# Side-chain changes in a minibinder against a THAP4-like beta-barrel

The target is a THAP4-like heme-binding beta-barrel domain-containing protein from Bilateria, possibly a single domain of it.

Target sequence: MASAPVHPTLESLKWILGKWTSTNGVCIFPTMKEVKYSEDVEFFQVGQPNIQFSYNSYDVEKKKPLHREIGFIRIQPGTNKIGFLTAHNNGVTSVEEGEVNNEEIKTESHTVGRLTFGSDPETKKLSRVIKKVGDELEQIVYMETNNTPLSEHLRIRYKRVE

Starting binder: GETEAEEVIRQIFRFREKAAAADDDTVDALYDDDDDDDDDDDGDDAELAAELRDIRRRMNRLLRDPDNLTPDQQRFFNFVRWFQFPMDQ

Computed backbone of the complex, before any changes:
Amino acid sequence: MASAPVHPTLESLKWILGKWTSTNGVCIFPTMKEVKYSEDVEFFQVGQPNIQFSYNSYDVEKKKPLHREIGFIRIQPGTNKIGFLTAHNNGVTSVEEGEVNNEEIKTESHTVGRLTFGSDPETKKLSRVIKKVGDELEQIVYMETNNTPLSEHLRIRYKRVE
Amino acid sequence: GETEAEEVIRQIFRFREKAAAADDDTVDALYDDDDDDDDDDDGDDAELAAELRDIRRRMNRLLRDPDNLTPDQQRFFNFVRWFQFPMDQ
Repeated sequence: MASAPVHPTLESLKWILGKWTSTNGVCIFPTMKEVKYSEDVEFFQVGQPNIQFSYNSYDVEKKKPLHREIGFIRIQPGTNKIGFLTAHNNGVTSVEEGEVNNEEIKTESHTVGRLTFGSDPETKKLSRVIKKVGDELEQIVYMETNNTPLSEHLRIRYKRVE
Repeated sequence: GETEAEEVIRQIFRFREKAAAADDDTVDALYDDDDDDDDDDDGDDAELAAELRDIRRRMNRLLRDPDNLTPDQQRFFNFVRWFQFPMDQ
């Protein structure tokens, strides 16, 4: 995408901008076979003091679209406090708040919304850590439902495209 | 022994193998909740679609009463429900 000059408010977040991909995404379960997937992620800006993002996962074998997540990152000017506002293609939305420090975002949900015709179990809490590790990006998502405690939902590493 | 959770986990992996072997048009139809494509019903399409519906039903039932699930099984079903089968749109 065309890269307008990055708004000064986004200085602490510049490290996340760009296109990222994982071709070796794996969700590991100690007592059963791993689940493999791929995911393309983009964080971009248009000169405004916010970042738009999209996550697009695919089945590794058939390249079929799976999970979709889109939203915005906002930052309180003059601070390291951020909001991560997101919508998922399964009908869940969340408003997550947290901080950016040293190329690491940590957020947890303030509000989780869902459609009235969504199925159980209900997602109650989402939290995430997104950090740059060397030249790679890592995301860890935790999820709590009305029936299961907060636990690691996924963990994935991405490489920058180009 | 074999629990229902273990049976459904095997069913999920078997389904993923079958879906990987199916042609692209068959796989595309699986993730569409519209069940009224009836004119050229291929037996393979109907079988895979029915199996996916069965997996979703059983998995969601198990997740509603997780006392019989290990933490690993809870994580697996939550991940698969959310990430692999995003059907609640």

All structures and binding effects described here were predicted by computation, not measured.

## The central face of helix 4

Trial 1 tested F79Y. Binder Phe79 lay against target Cys27, Phe29, Val35, Tyr37, His153 and Leu154. The predicted outcome, relative to the starting design, was a loss. Tyr79 kept only the Cys27, Phe29 and Val35 contacts, suggesting that this largely nonpolar site accommodated the added hydroxyl poorly.

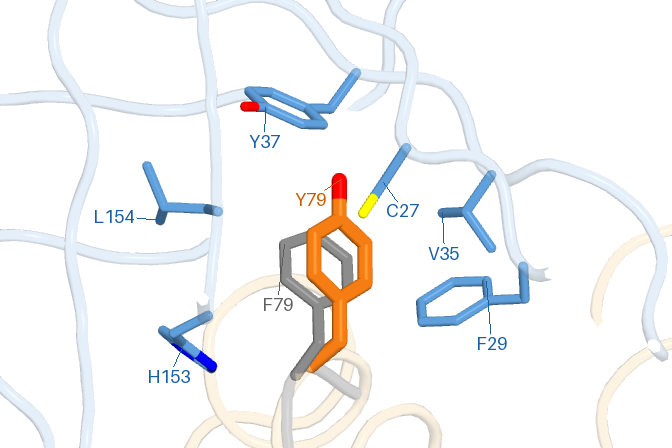
F79Y near target Cys27, Phe29, Val35 and Tyr37, with the old side chain gray, the new one orange and target residues blue. Dashes in these pictures mark polar contacts in a single prediction; the text counts only contacts that most of the models share.

Trial 2 introduced N78Y. Binder Asn78 touched target Met143 and hydrogen-bonded to Thr148. The variant was modelled as a compromised binder. Tyr78 reached target Asp120, Pro121 and Thr123, but the Thr148 bond disappeared, as did the bond from binder Arg81 to the target Pro121 backbone. The ring was probably too long for this polar arrangement.

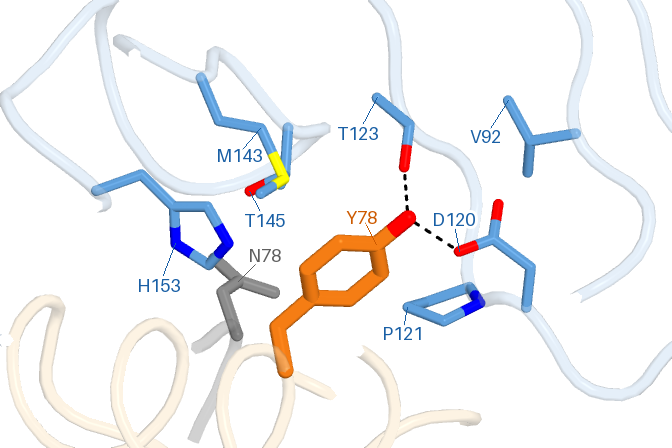
N78Y with target Asp120, Pro121, Thr123 and Met143.

Trial 3 returned to binder Phe79 and its site around target Val35 and Leu154 with F79H. The change was predicted to make the binder far inferior to the current lead, still the starting design. No reliable bound structure emerged. Histidine is smaller and more polar than phenylalanine, and presumably suited these nonpolar surroundings badly.

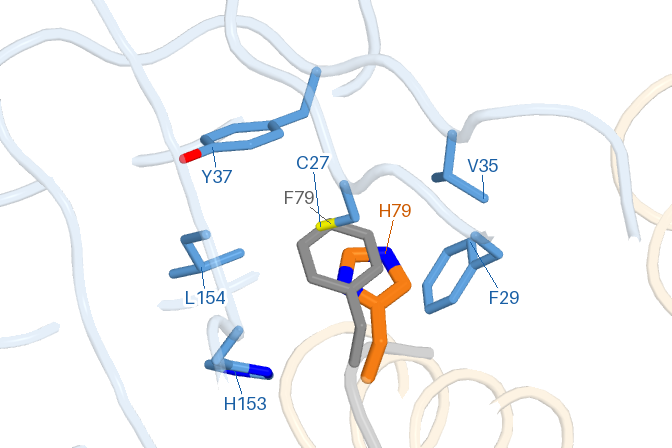
F79H with target Cys27, Phe29, Val35, Tyr37 and Leu154.

Trial 4 tested W82I. Binder Trp82 spanned target His88, Asn90, Val92, Thr123, Leu126, Met143 and His153. The change appeared to diminish predicted affinity. Ile82 touched only target Pro121, Met143 and His153; a short, branched side chain probably could not reach across the site as a flat ring did.

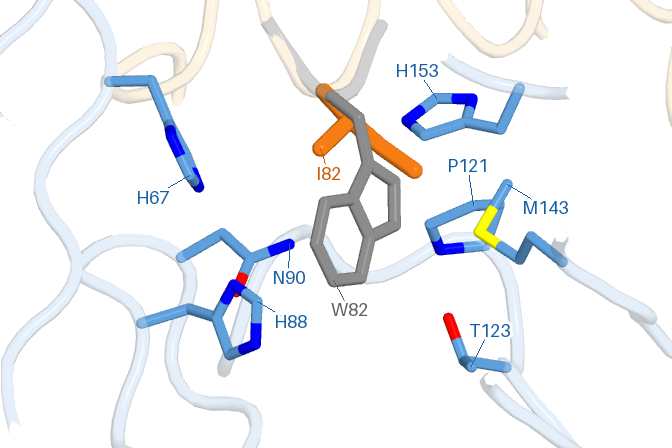
W82I with target His88, Asn90, Pro121, Met143 and His153.

## Helix 4 and its flanking contacts

Trial 5 combined F13D, Q74T and R75Y. Binder Phe13 contacted target Lys33 and Val35, Gln74 touched target Thr148, and Arg75 lay on target Phe29 while hydrogen-bonding to the backbones of Ile28 and Glu152. Computed affinity was greatly reduced, and the complex could not be modelled with confidence. Tyrosine cannot reproduce arginine's spread of hydrogen-bond donors, although the other changes may also have contributed.

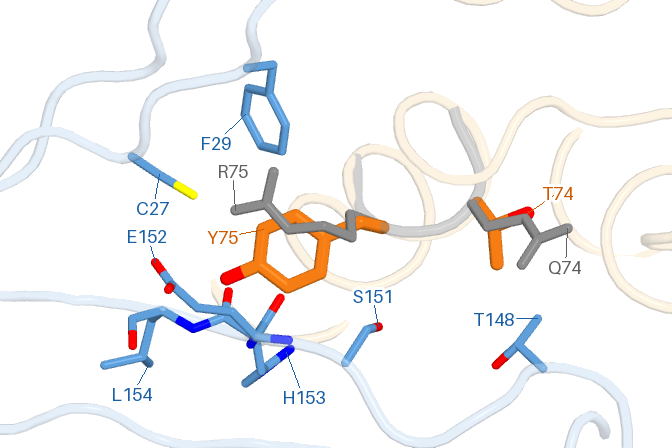
R75Y and Q74T, overlaid on the earlier design's pose, near target Phe29, Thr148 and Glu152.

Trial 6 combined F13I, D24E, F76N and F83S. Besides Phe13 at target Lys33 and Val35, this replaced binder Asp24, which grazed target Lys62; Phe76, which covered target Phe29, Met32 and Val35; and Phe83, which met target Tyr37, Ser57, His67 and Leu154. Predicted binding worsened sharply, with no dependable pose. Exchanging two interface rings for small polar groups plausibly left gaps, but no single change could be blamed.

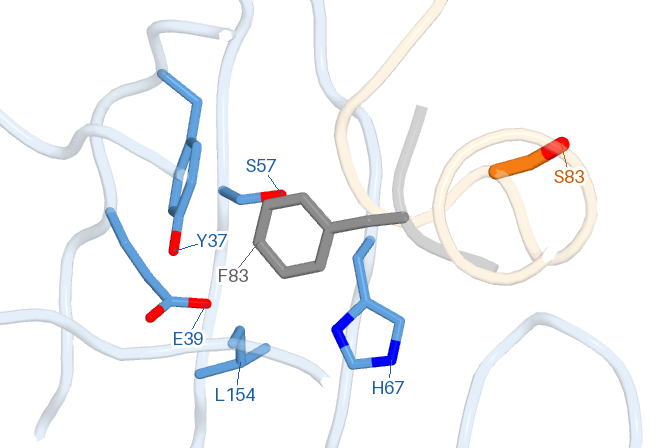
F83S, overlaid on the earlier design's pose, near target Tyr37, Ser57, His67 and Leu154.

Trial 7 introduced F13M, R75Q, P86N and Q89N. Binder Phe13 and Arg75 had the contacts described above, Pro86 touched target Leu66 and Asn89, and Gln89 touched target Asn90. The computed result against the current lead was a loss. Binder Asn86 and Asn89 formed new hydrogen bonds, but Met13 only skimmed target Val35, and Gln75 kept the bond to target Glu152 while losing that to Ile28. The new bonds apparently did not compensate.

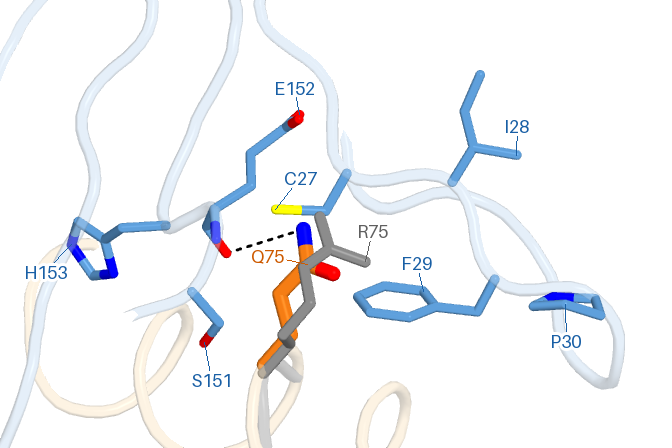
R75Q with target Ile28, Phe29 and Glu152.

Trial 8 combined P66E, Q84Y and D88Y. Binder Pro66 rested on target Asn147 and Thr148, Gln84 touched target Val35, and Asp88 hydrogen-bonded to target Ser119. The variant behaved as a weaker binder in the model. Glu66 made only marginal contact, Tyr84 shifted to target Leu66, and Tyr88 found no stable partner. These peripheral losses may have added up.

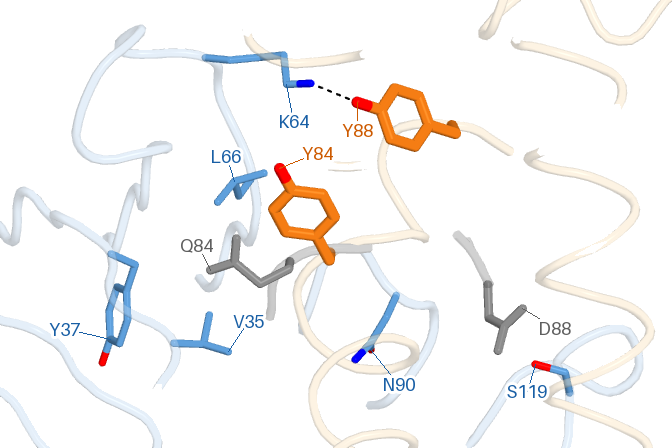
Q84Y and D88Y with target Val35, Leu66 and Ser119.

Trial 9 tested L63H in helix 3. Binder Leu63 touched target Pro121 and bonded through its backbone to Asn147. The change left the binder on par with the current lead in predicted binding and was not kept. His63 lost the Pro121 contact but retained the backbone bond, which does not require a particular side chain and may explain the tolerance.

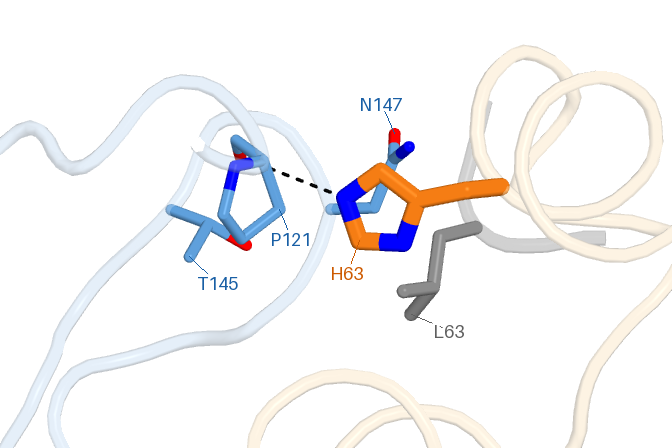
L63H with target Pro121, Thr145 and Asn147.

Trial 10 combined D72F, R75L, F76W and F79T. Binder Asp72 hydrogen-bonded to the side chain and backbone of target Thr31, while Arg75, Phe76 and Phe79 all contacted target Phe29. The set was predicted to diminish affinity severely and gave no credible complex. It removed hydrogen-bonding groups at binder positions 72 and 75, enlarged 76 and shrank 79, any of which could have been responsible.

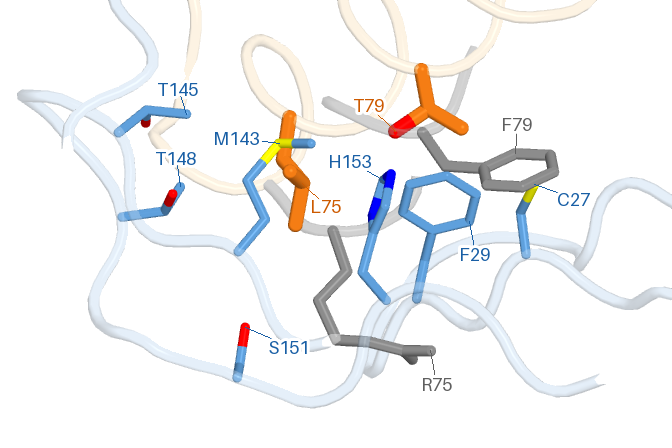
F79T and R75L with target Cys27, Phe29 and His153.

## The barrel strands and the loop around target Thr31

Trial 11 tested F83K. Binder Phe83 contacted target Tyr37, Ser57, His67 and Leu154. Predicted affinity improved, and the variant became the current lead. Lys83 still lay against Tyr37, His67 and Leu154, and it added a salt bridge to target Glu39 and hydrogen bonds to Ser57 and His67. Its hydrocarbon stem probably stood in for the ring, while its charged tip satisfied polar groups that phenylalanine could not.

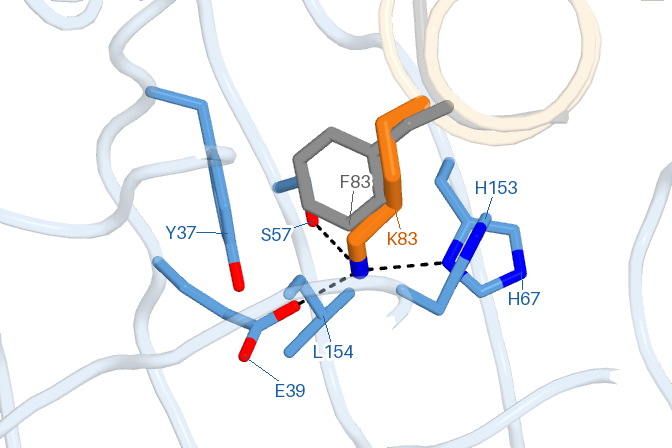
F83K with target Tyr37, Glu39, Ser57, His67 and Leu154.

Trial 12 added I9W, D72F and R75Y to the new lead. Binder Ile9 touched target Met32, Asp72 bonded to target Thr31, and Arg75 bonded to the target Ile28 and Glu152 backbones. Modelled binding worsened greatly, and the binder could not be placed reliably. Bulky rings may have crowded this loop while removing its polar partners, though their effects were not separated.

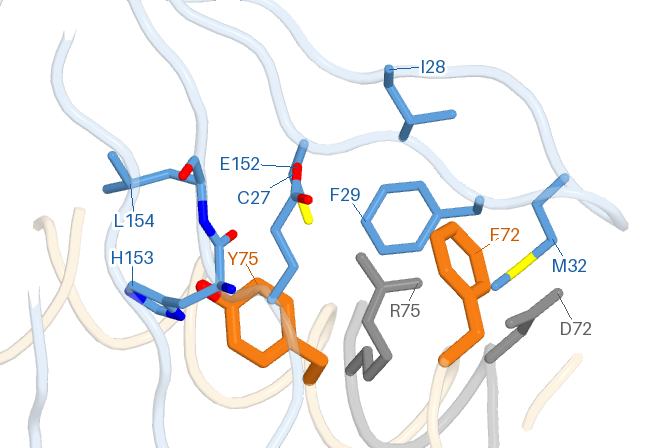
R75Y and D72F, overlaid on the earlier design's pose, near target Ile28, Phe29, Met32 and Glu152.

Trial 13 combined F13H, D72E and W82F. Binder Phe13 touched target Lys33 and Val35, Asp72 bonded to target Thr31, and Trp82 occupied the site between target His88 and Met143. The predicted outcome was a gain, and all three changes were carried forward. Glu72 preserved the Thr31 bonds and also reached target Phe29 and Met32. Phe82 kept the target His88 and Val92 contacts that isoleucine had lost, while His13 only brushed target Val35. The longer acid or the more compact ring may have fitted better, but neither was tested alone.

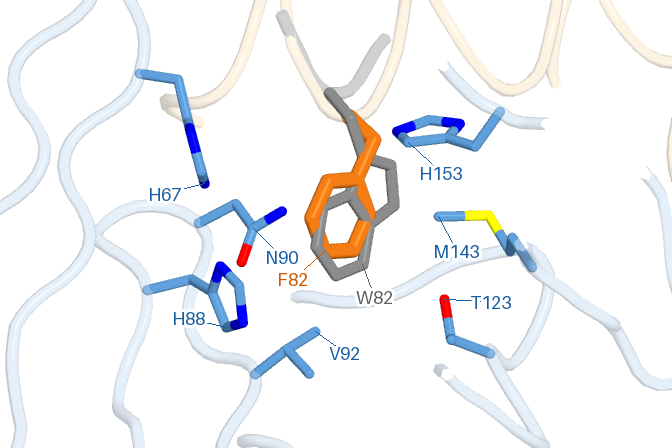
W82F with target His88, Asn90, Val92, Met143 and His153.

## The interface rim and the loop around target Asn147

Trial 14 tested R16L in helix 1. Binder Arg16 lightly touched target Val35 and Lys36. The variant was computed to be a poorer binder than the current lead. Leu16 settled against Val35, and binder His13 and Glu17 gained polar contacts with target Lys33, while distant contacts with target Gly118 and Pro121 lapsed. These shifts did not clearly explain the loss.

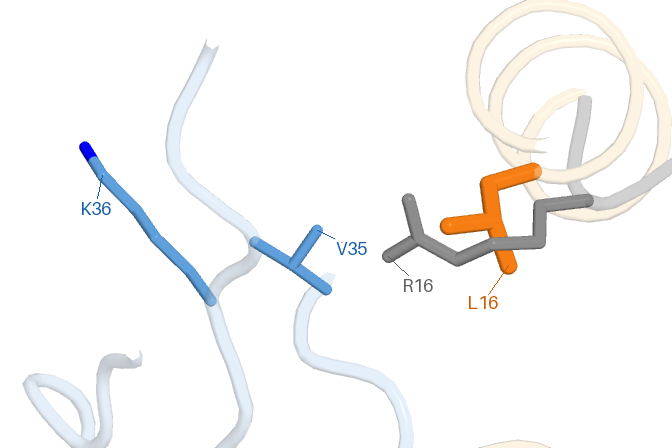
R16L with target Val35 and Lys36.

Trial 15 combined V27A, Q74R, N78D and R81A. Binder Val27 touched target Lys64, Gln74 and Asn78 both hydrogen-bonded to target Thr148, and Arg81 lay on target Pro121 and bonded to Thr123. The set made the binder superior in predicted binding, and this variant became the current lead. Asp78 hydrogen-bonded to target Thr145, Asn147 and Thr148, whereas Ala27 disengaged, Arg74 made only faint contact and Ala81 kept just Pro121. A short carboxylate suits such a cluster of donors and was a plausible contributor, although it was not isolated.

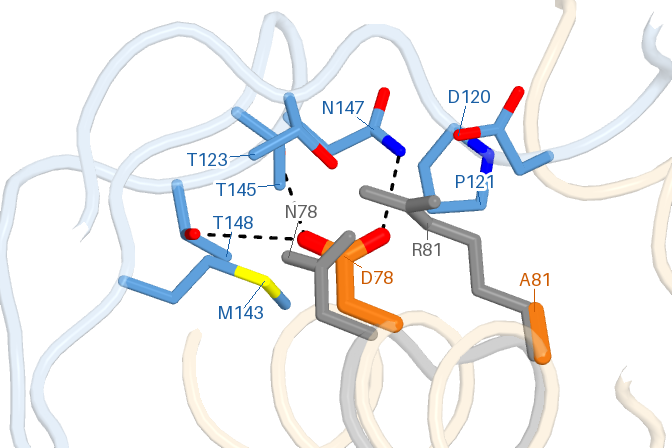
N78D and R81A with target Pro121, Thr123, Thr145, Asn147 and Thr148.

Trial 16 tested D88L. By then, binder Asp88 had no persistent contact with the target. The change seemed to leave predicted affinity intact and was not adopted. Leu88 bonded to target Ser119 only through its backbone, suggesting that this side chain mattered little.

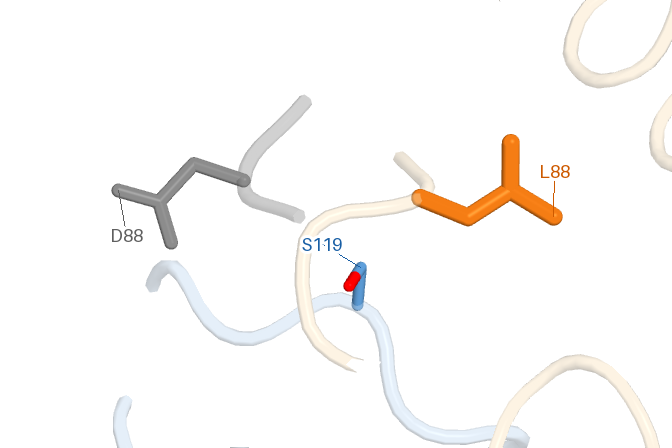
D88L near target Ser119, with the old binder overlaid on the new pose.

Trial 17 combined A20F, L63K and E72Y. Binder Ala20 sat loosely beside target Asp59 and Lys63, Leu63 touched target Asn147, and Glu72 lay along target Phe29 to Met32, bonding to Thr31. Expected affinity was sharply reduced, with no trustworthy pose. As in the other combinations that placed a ring at binder position 72, losing the carboxylate was a possible but unproven cause.

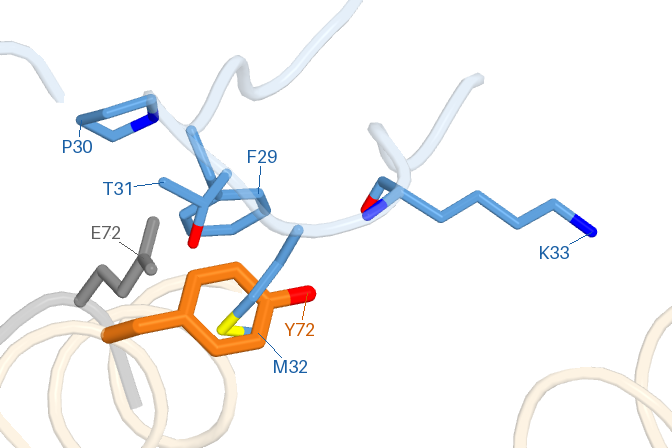
E72Y, overlaid on the earlier design's pose, near target Phe29, Pro30, Thr31 and Met32.

Trial 18 combined D24N, R75L and M87K. Binder Asp24 and Met87 only grazed target Lys63 and Ser119, respectively, whereas Arg75 bonded to the target Ile28 and Glu152 backbones and touched Phe29 and Thr148. Predicted binding worsened greatly, and no convincing complex was obtained. Leucine's side chain cannot form those bonds, making R75L the likeliest cause, though the other changes could not be excluded.

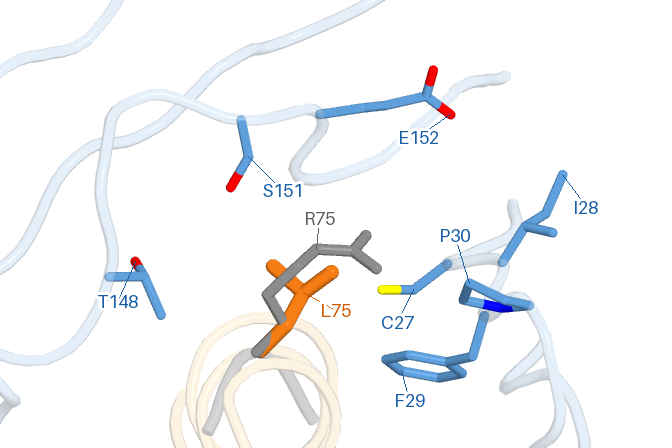
R75L, overlaid on the earlier design's pose, near target Ile28, Phe29, Thr148 and Glu152.

## The complete interface

The best design came from trial 15 and carried F13H, V27A, D72E, Q74R, N78D, R81A, W82F and F83K. It was predicted to bind far better than the starting design, with a confidently modelled interface.

Final binder: GETEAEEVIRQIHRFREKAAAADDDTADALYDDDDDDDDDDDGDDAELAAELRDIRRRMNRLLRDPDNLTPEQRRFFDFVAFKQFPMDQ

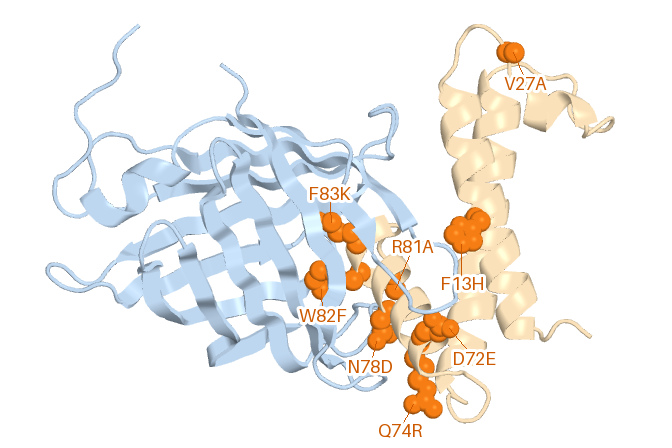
The final complex, with the target pale blue, the binder pale orange and side chains that differ from the start shown as orange spheres.

The predictions favored an interface carried by binder helix 4, with an aromatic core. At position 79 they preferred phenylalanine to tyrosine or histidine, against target Val35, Tyr37 and Leu154. At 82 they favored a ring, phenylalanine or tryptophan, reaching from target His88 to Met143. Phe76 remained over target Phe29 and Met32, although it was never changed alone.

Around this core they favored polar side chains with specific partners. The clearest case was binder Lys83, paired with target Glu39. Less directly, the combined changes supported an acid at 72 for target Thr31, arginine at 75 for the target Ile28 and Glu152 backbones, and a short acid at 78 for target Thr145, Asn147 and Thr148.

Binder positions 63 and 88 each tolerated a substitution without predicted gain. The predictions argued against tyrosine at 78, isoleucine at 82 and leucine at 16, and against combinations that put a ring at 72 or removed Arg75.